Interviewer: The target is a cupin domain-containing protein from Hyphomicrobiales, possibly just one domain of it. The site spans several strands and their neighbouring loops, and the design is a 63-residue minibinder.

Target sequence: MGEAIQVIDASHSQEIPIVEGVGNAKVVIWPGMGAFHRTFQLITLGEHSKTVQLCHPKSDAAYYVVTGQGVVIDIGTGATQELGEGGMVHIDANDRYQFVASSSGMKILGGPCPADESLYAGLSN

Starting binder: MDERIRVFTPLQFLDFLEKRKKNEIIKDIIRFAKKIVKKEGEKSEISRKIIILVMLYIDYEPN

A model of the two together, with the target as the first chain:
């Protein structure tokens, strides 16, 4: 399924530095294109790779697992929950979280709403 | 109320959204989406597209 919803503008696969290990996080819907509310990143994690710890003080976040398997970790409590293809995650504002891929890797679509502009500090508008 | 990170199946996610939305038109859209997802199965291509569209247009809190 991978690309059911895409930004068609071919020039826009800018990345934000939120992946540790193998993979990337591409901005899909973000403030640089005028979207200041719902945002989407396409996060691709290779085997055992992970995101940095994320926290959005003013925003909820939601994610959909496009392919693969892994976990989401609540950094504040240490709780770990399993994720597989089709699984979804909702994160309240100010909760700290991290995705970690299994040996299969994991591709995740989602992001905070409203935009967490700090994610994009290194990007050109 | 809850501060926990929540993991859902697509149908559980739609139930969660329906309970949080106040607008009855939005709730009806979510209920319609649930009906399709139940009929077609959570892993079907139609259901996956519907879930992504809900995330894109419904999940946020329009005022």
């Amino acid at each position: 399924m991978g690309e059911a919803i895409q930004v068609i503008d071919a020039s826009h696969s800018q990345e934000i530095p939120i992946v540790e290990g193998v993979g990337n996080a591409k901005v899909v819907i973000w403030p640089g294109m005028g979207a200041f509310h719902r945002t989407f990143q396409l996060i691709t994690l290779g085997e055992h790779s992970k995101t940095v710890q994320l926290c959005h003080p003013k925003s909820d976040a939601a994610y959909y697992v496009v392919t693969g398997q892994g976990v989401v970790i609540d950094i504040g409590t240490g709780a770990t929950q399993e994720l597989g293809e089709g699984g979804m995650v909702h994160i309240d504002a100010n909760d700290r979280y991290q995705f970690v891929a299994s040996s299969s890797g994991m591709k995740i679509l989602g992001g905070p709403c409203p935009a967490d502009e700090s994610l994009y500090a290194g990007l050109s508008n | 109320m809850d501060e926990r990170i929540r993991v859902f199946t697509p149908l559980q996610f739609l139930d969660f959204l329906e309970k949080r939305k106040k607008n009855e038109i939005i709730k009806d859209i979510i209920r319609f989406a649930k009906k399709i997802v139940k009929k077609e199965g959570e892993k079907s291509e139609i259901s996956r597209k519907i879930i992504i569209l809900v995330m894109l247009y419904i999940d946020y809190e329009p005022n």

How do they meet?

Designer: A binder strand pairs with the target strand carrying Met88 and His90, while the binder's first and third helices rest against the surface nearby. All the structures and binding effects here are computed, and would take experiments to confirm. Each mutant is built on and compared with the baseline, the best design so far.

Interviewer: Gain, loss or no change from L53V?

Designer: No change is predicted. Neither leucine nor valine at this spot in the binder's third helix keeps a steady contact with the target, which probably explains the indifference. Leu53 stays.

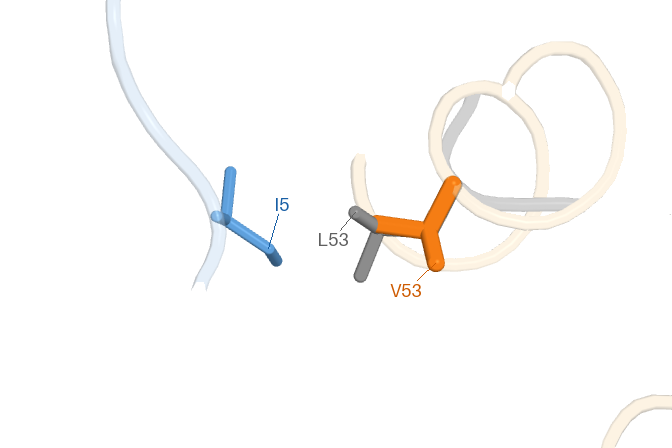
L53V near target Ile5, with the old side chain gray, the new one orange and target residues blue. Only one of the repeated predictions is pictured each time, with dashes for its possible hydrogen bonds; the description keeps to bonds found in a majority of the models.

Interviewer: Does L56V strengthen binding?

Designer: No, predicted binding stays about the same. Leu56, also in the binder's third helix, lies against target Phe40, and the shorter valine still reaches that ring. The baseline stands.

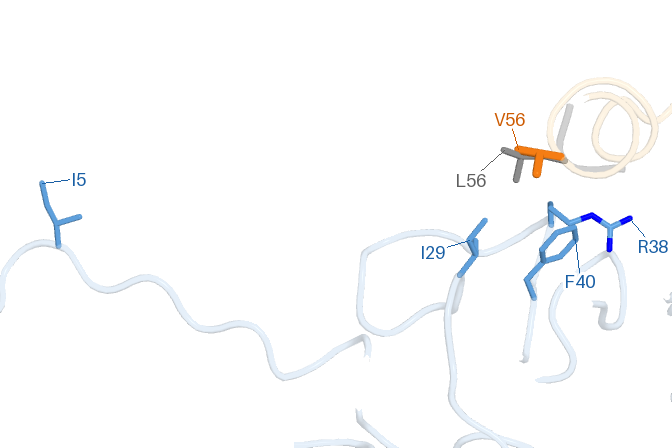
L56V with target Ile5, Ile29, Arg38 and Phe40.

Interviewer: Is the R6E mutant expected to keep, gain or lose binding?

Designer: It is expected to keep it. This binder strand residue forms a backbone hydrogen bond with target His90 either way. That bond needs no particular side chain, which may be why reversing the charge is tolerated. Arg6 remains.

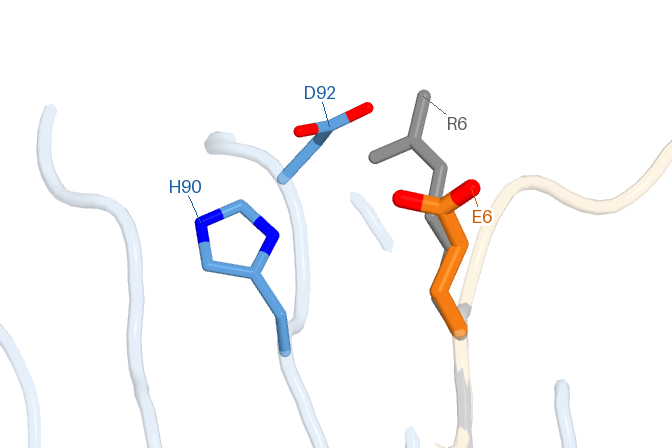
R6E beside target His90 and Asp92.

Interviewer: Does V7F make it bind better?

Designer: No, it is predicted to bind worse. The binder strand's Val7 nestles against target Gln81 and Leu83. The mutant cannot be placed reliably, so crowding by the larger ring is only a guess. Valine stays.

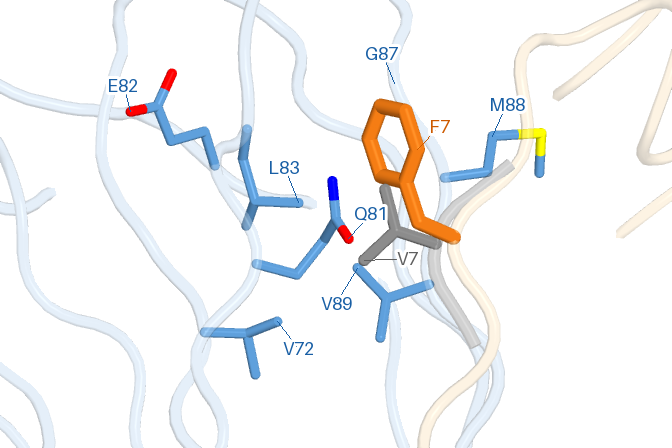
V7F among target residues including Val72, Gln81, Leu83 and Val89.

Interviewer: Is R4K a stronger binder than the baseline?

Designer: No, the two are modelled as equivalent. In the loop before the binder's strand, either residue only grazes target Asp74, His90, Asp92 and Asp95. Lysine preserves the positive charge near this acidic patch and is not adopted.

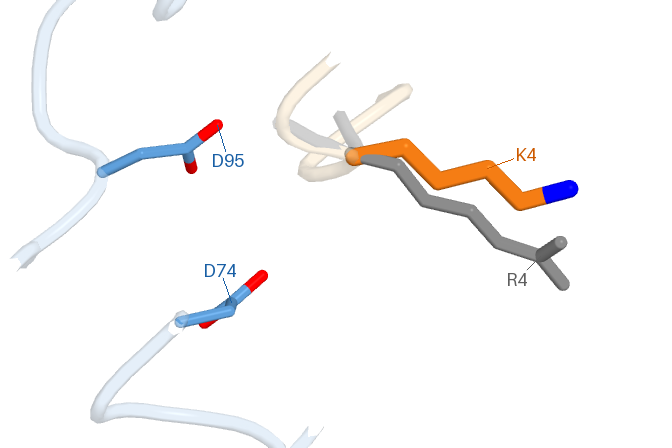
R4K near target Asp74 and Asp95.

Interviewer: Would I51L disrupt binding?

Designer: Yes, predicted binding weakens, so Ile51 stays. From the binder's third helix it meets target Tyr64 and Met88. Leucine is the same size but branches differently, suggesting that shape matters here, though the mutant's position on the target is too uncertain to show how.

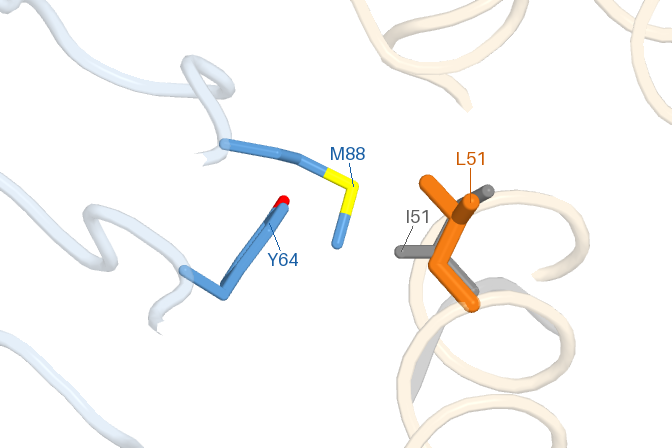
I51L with target Tyr64 and Met88.

Interviewer: Is K43L a gain, a loss or no change?

Designer: A predicted gain, and it joins the baseline. Binder loop residue Lys43 brushes target Glu85, while leucine brushes both Glu85 and Gly86. Elsewhere, binder Phe13 loses contact with target Ala62. These small shifts don't explain the improvement.

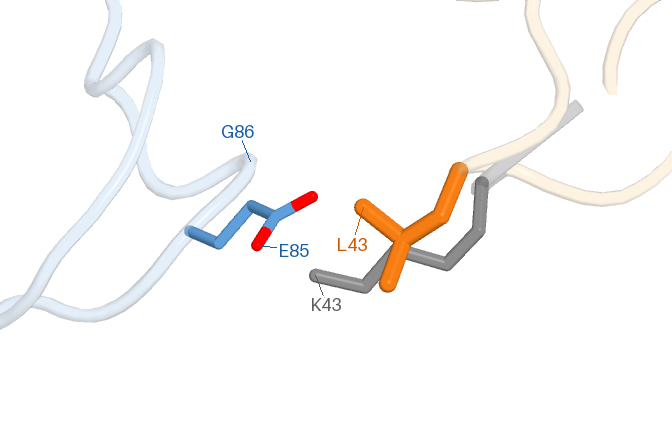
K43L near target Glu85 and Gly86.

Interviewer: Does F8M strengthen binding?

Designer: No, computed binding is about level, and Phe8 stays. Either residue makes the binder strand's backbone hydrogen bond to target Met88. Binder Arg6 and Pro10 gain contacts, while binder Arg20 loses its salt bridge to target Asp60, with no evident net cost.

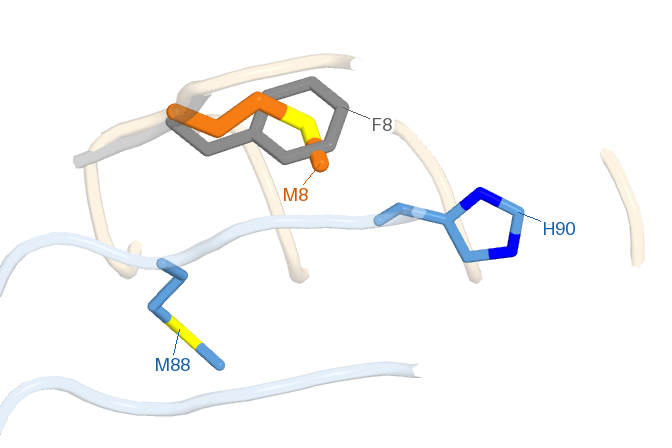
F8M beside target Met88 and His90.

Interviewer: Should E3R with Y60P keep, gain or lose binding?

Designer: It is expected to gain, and both loop substitutions carry forward. Binder Glu3 only skims target Asp74. Arginine holds no lasting contact, but its charge may suit that acidic neighbourhood. Binder Tyr60 meets target His37 and Arg38, whereas proline meets His90. Next door, binder Asp59 trades its salt bridge with target Arg38 for contacts with His37 and Cys113. Neither substitution can take the credit alone.

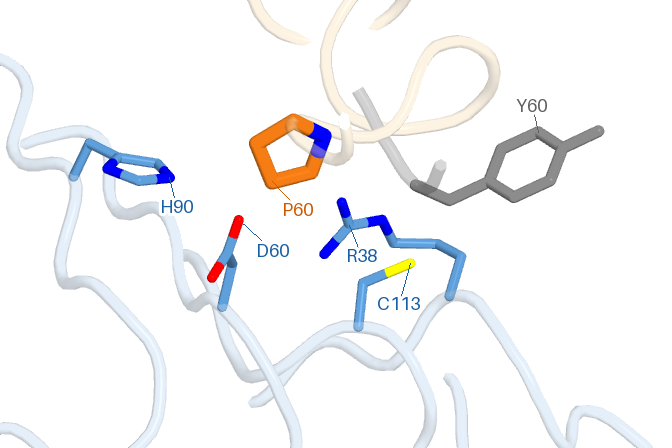
Y60P with target Arg38, Asp60, His90 and Cys113, the old binder laid onto the new pose.

Interviewer: Does P60H make it bind better?

Designer: No, predicted binding is much the same. Histidine touches target Arg38 and Cys113 instead of His90, and binder Asp59 returns to its salt bridge. This loop seems to have several comparable arrangements. Proline stays.

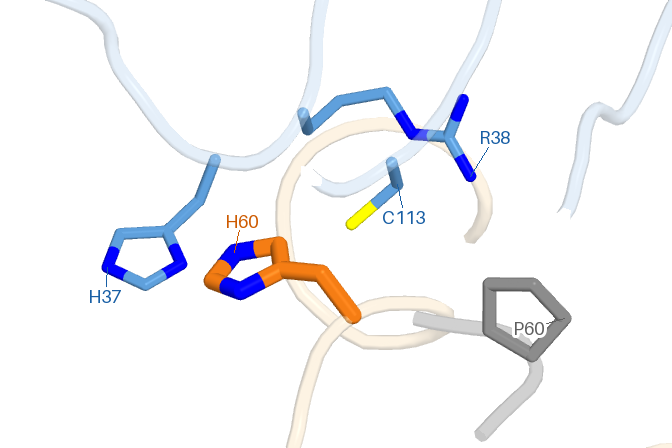
P60H with target His37, Arg38 and Cys113, the old binder laid onto the new pose.

Interviewer: Is P10Y stronger than the baseline?

Designer: No, it is computed to be equivalent. Pro10, in the binder's first helix, rests on target Gly86. Tyrosine also reaches target Met88 and hydrogen-bonds to Tyr64, but binder Arg48 and Ile52 lose contacts with target Val66 and Leu109, respectively. The changes may cancel, and Pro10 remains.

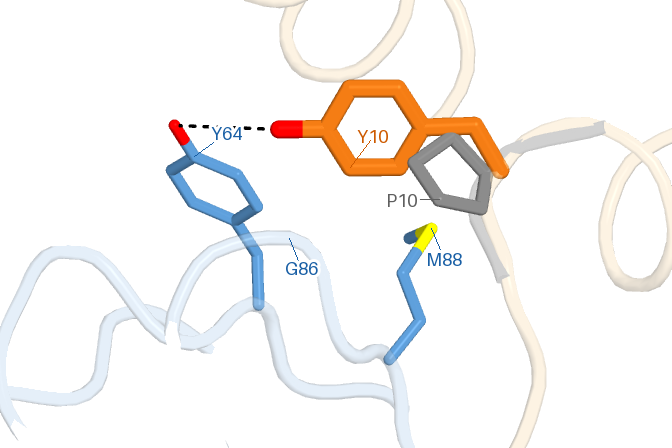
P10Y with target Tyr64, Gly86 and Met88.

Interviewer: Would L56K disrupt binding?

Designer: No, it enhances predicted binding and enters the baseline. Lysine keeps leucine's contact with target Phe40 and adds Ile29. Its long carbon chain can lie along nonpolar groups while the charged tip stays in water. Since valine changes little here, extra reach or charge may be what helps.

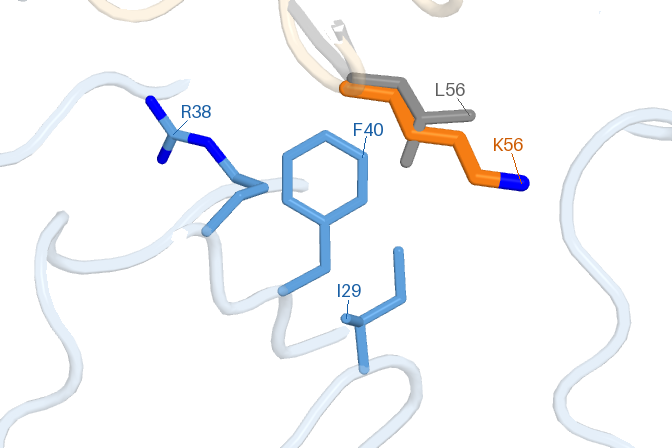
L56K with target Ile29, Arg38 and Phe40.

Interviewer: Gain, loss or no change from F8A with R48K?

Designer: A large predicted loss, so neither is kept. Binder Ala8 preserves the backbone bond to target Met88 but gives up much of phenylalanine's bulk. In the binder's third helix, Lys48 retains the salt bridge to target Glu85 but lacks arginine's hydrogen bond to the Val66 backbone. Binder Phe13 and Met55 also leave target Ala62. Either substitution, or both, could be responsible.

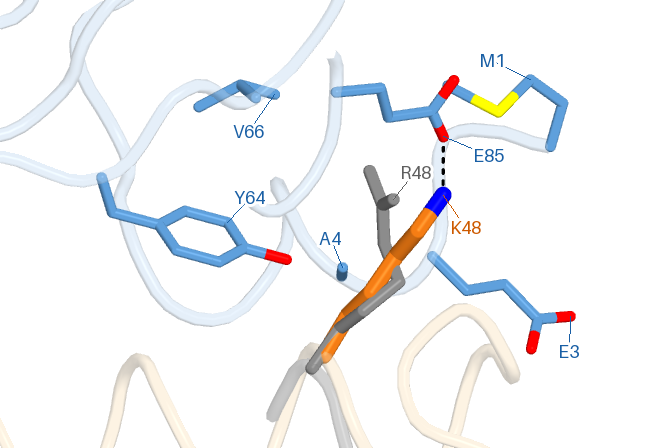
R48K with target residues including Ala4, Val66 and Glu85.

Interviewer: Does F8M strengthen binding on this newer baseline?

Designer: No, modelled binding again holds level, with the backbone bond to target Met88 intact. Another sizeable nonpolar side chain apparently serves as well, but Phe8 stays.

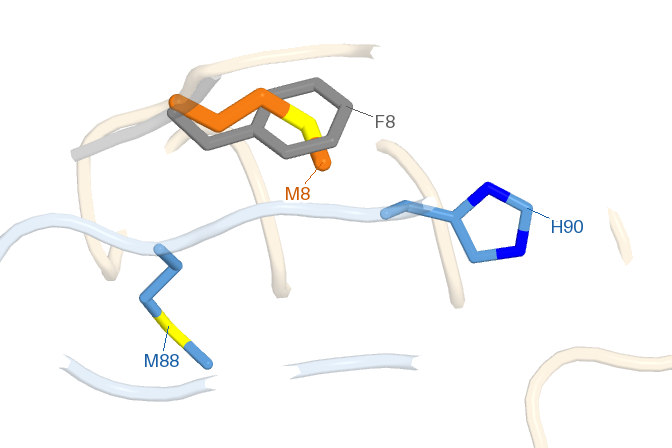
F8M with target Met88 and His90.

Interviewer: Is I5M with V7L expected to keep, gain or lose binding?

Designer: It is expected to lose binding, and both are dropped. On the binder strand, Met5 keeps isoleucine's contacts with target Asp74, Ile91 and Tyr97 but misses Val72. Binder Leu7 adds target Val89 to Gln81 and Leu83. Isoleucine and valine branch near the backbone and favor strands, which might matter, but the two effects can't be separated.

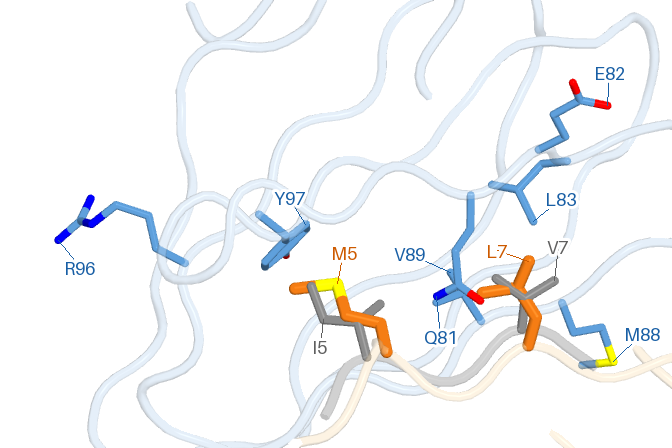
I5M and V7L with target residues including Gln81, Leu83, Val89 and Tyr97.

Interviewer: Does F13I make it bind better?

Designer: No, it is predicted to bind far worse. Phe13 reaches from the binder's first helix to target Ala62 and Met88. The mutant has no dependable bound arrangement, but plausibly isoleucine cannot fill the space the flat ring occupies. Phenylalanine stays.

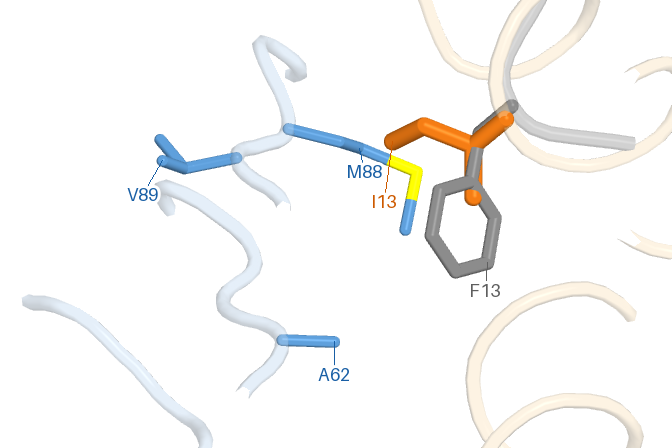
F13I with target Ala62, Met88 and Val89, the mutant laid onto the earlier design's pose.

Interviewer: Is E61M a stronger binder than the baseline?

Designer: Yes, it is predicted to be stronger, and it is kept. Glu61, in the binder's closing loop, sits near the likewise negative target Asp60. Methionine makes no persistent contact, so the benefit probably comes from removing repulsion. Binder Asp59 also regains its salt bridge with target Arg38.

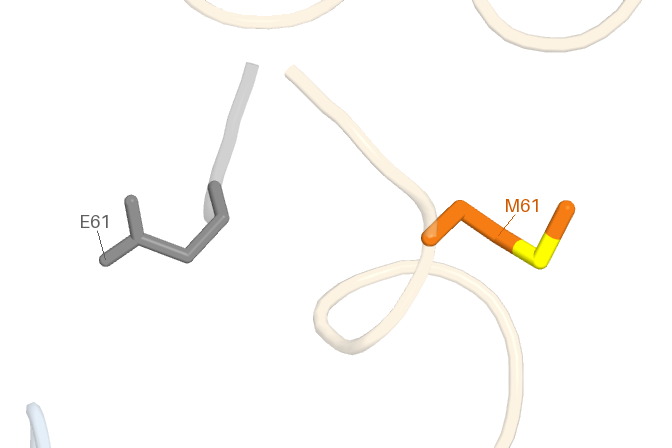
E61M, with the old binder laid onto the new pose and no target residue close enough to draw.

Interviewer: Would I52K disrupt binding?

Designer: Yes, predicted binding falls sharply. Ile52, in the binder's third helix, fits against target Ala4, Ile8 and Leu109. Lysine keeps Leu109 and meets Tyr64, but loses the other two. Placing a charge in such nonpolar surroundings is probably costly. Ile52 remains.

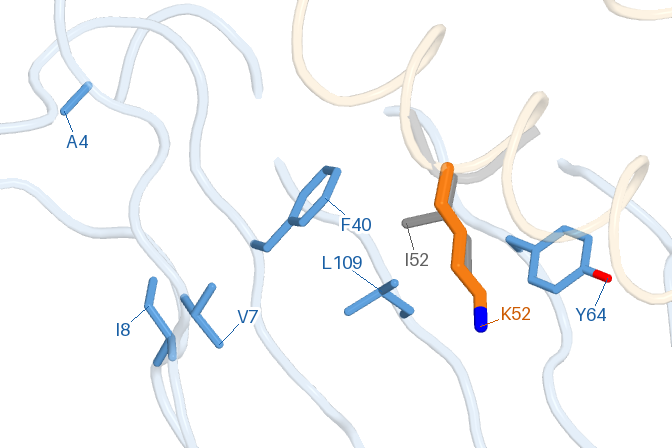
I52K among target residues including Ala4, Ile8, Tyr64 and Leu109.

Interviewer: Gain, loss or no change from R20Y?

Designer: A large computed loss, so Arg20 stays. From the binder's first helix it forms a salt bridge with target Asp60, whereas tyrosine finds no stable partner. That bridge also disappears without a net penalty in L56K and the earlier F8M, so its loss is an incomplete explanation. The ring may unsettle nearby packing, since binder Met55 also leaves target Ala62.

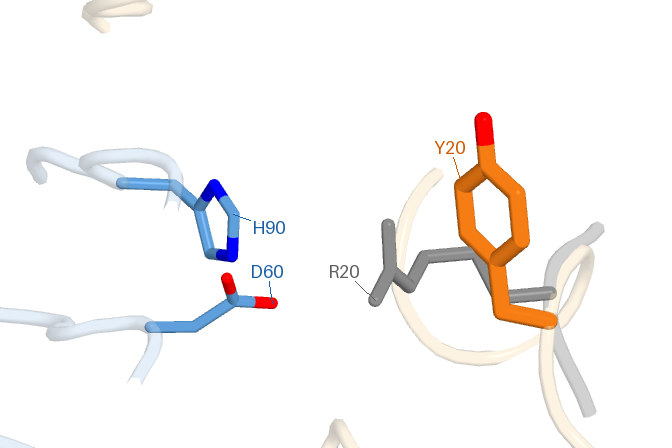
R20Y near target Asp60 and His90.

Interviewer: Which design comes out best overall?

Designer: The one carrying E3R, K43L, L56K, Y60P and E61M. It is predicted to bind far better than the starting design, and its interface is modelled with confidence.

Final binder: MDRRIRVFTPLQFLDFLEKRKKNEIIKDIIRFAKKIVKKEGELSEISRKIIILVMKYIDPMPN

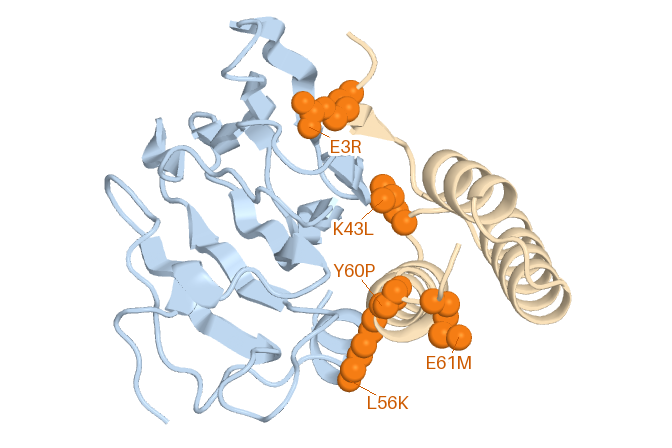
The whole final complex, target pale blue and binder pale orange, with side chains that differ from the start as orange spheres.

Interviewer: What does this target want from a binder?

Designer: The predictions favor a binder strand paired by its backbone with target Met88 and His90. Binder Ile5 and Val7 supply compact, branched side chains against target Val72, Leu83 and their neighbours. Position 6 accepts either charge, and position 8 accepts phenylalanine or methionine.

On the binder's helices, they favor aromatic Phe13 and nonpolar Ile51 around target Met88, and Ile52 against target Ala4, Ile8 and Leu109. Binder Met55 lies among target Phe40, Tyr64 and Met88, though no mutant tests it. Around this core, binder Arg20 and Arg48 pair with target Asp60 and Glu85, and a long lysine at position 56 reaches target Ile29 and Phe40.

In the binder's loops, they favor uncharged methionine at 61 and, for less clear reasons, Leu43 and the combination of Arg3 with Pro60. They argue against a bulky ring at 7 or 20, isoleucine at 13, leucine at 51, lysine at 52 and a negative charge beside target Asp60, as well as the pairs F8A with R48K and I5M with V7L.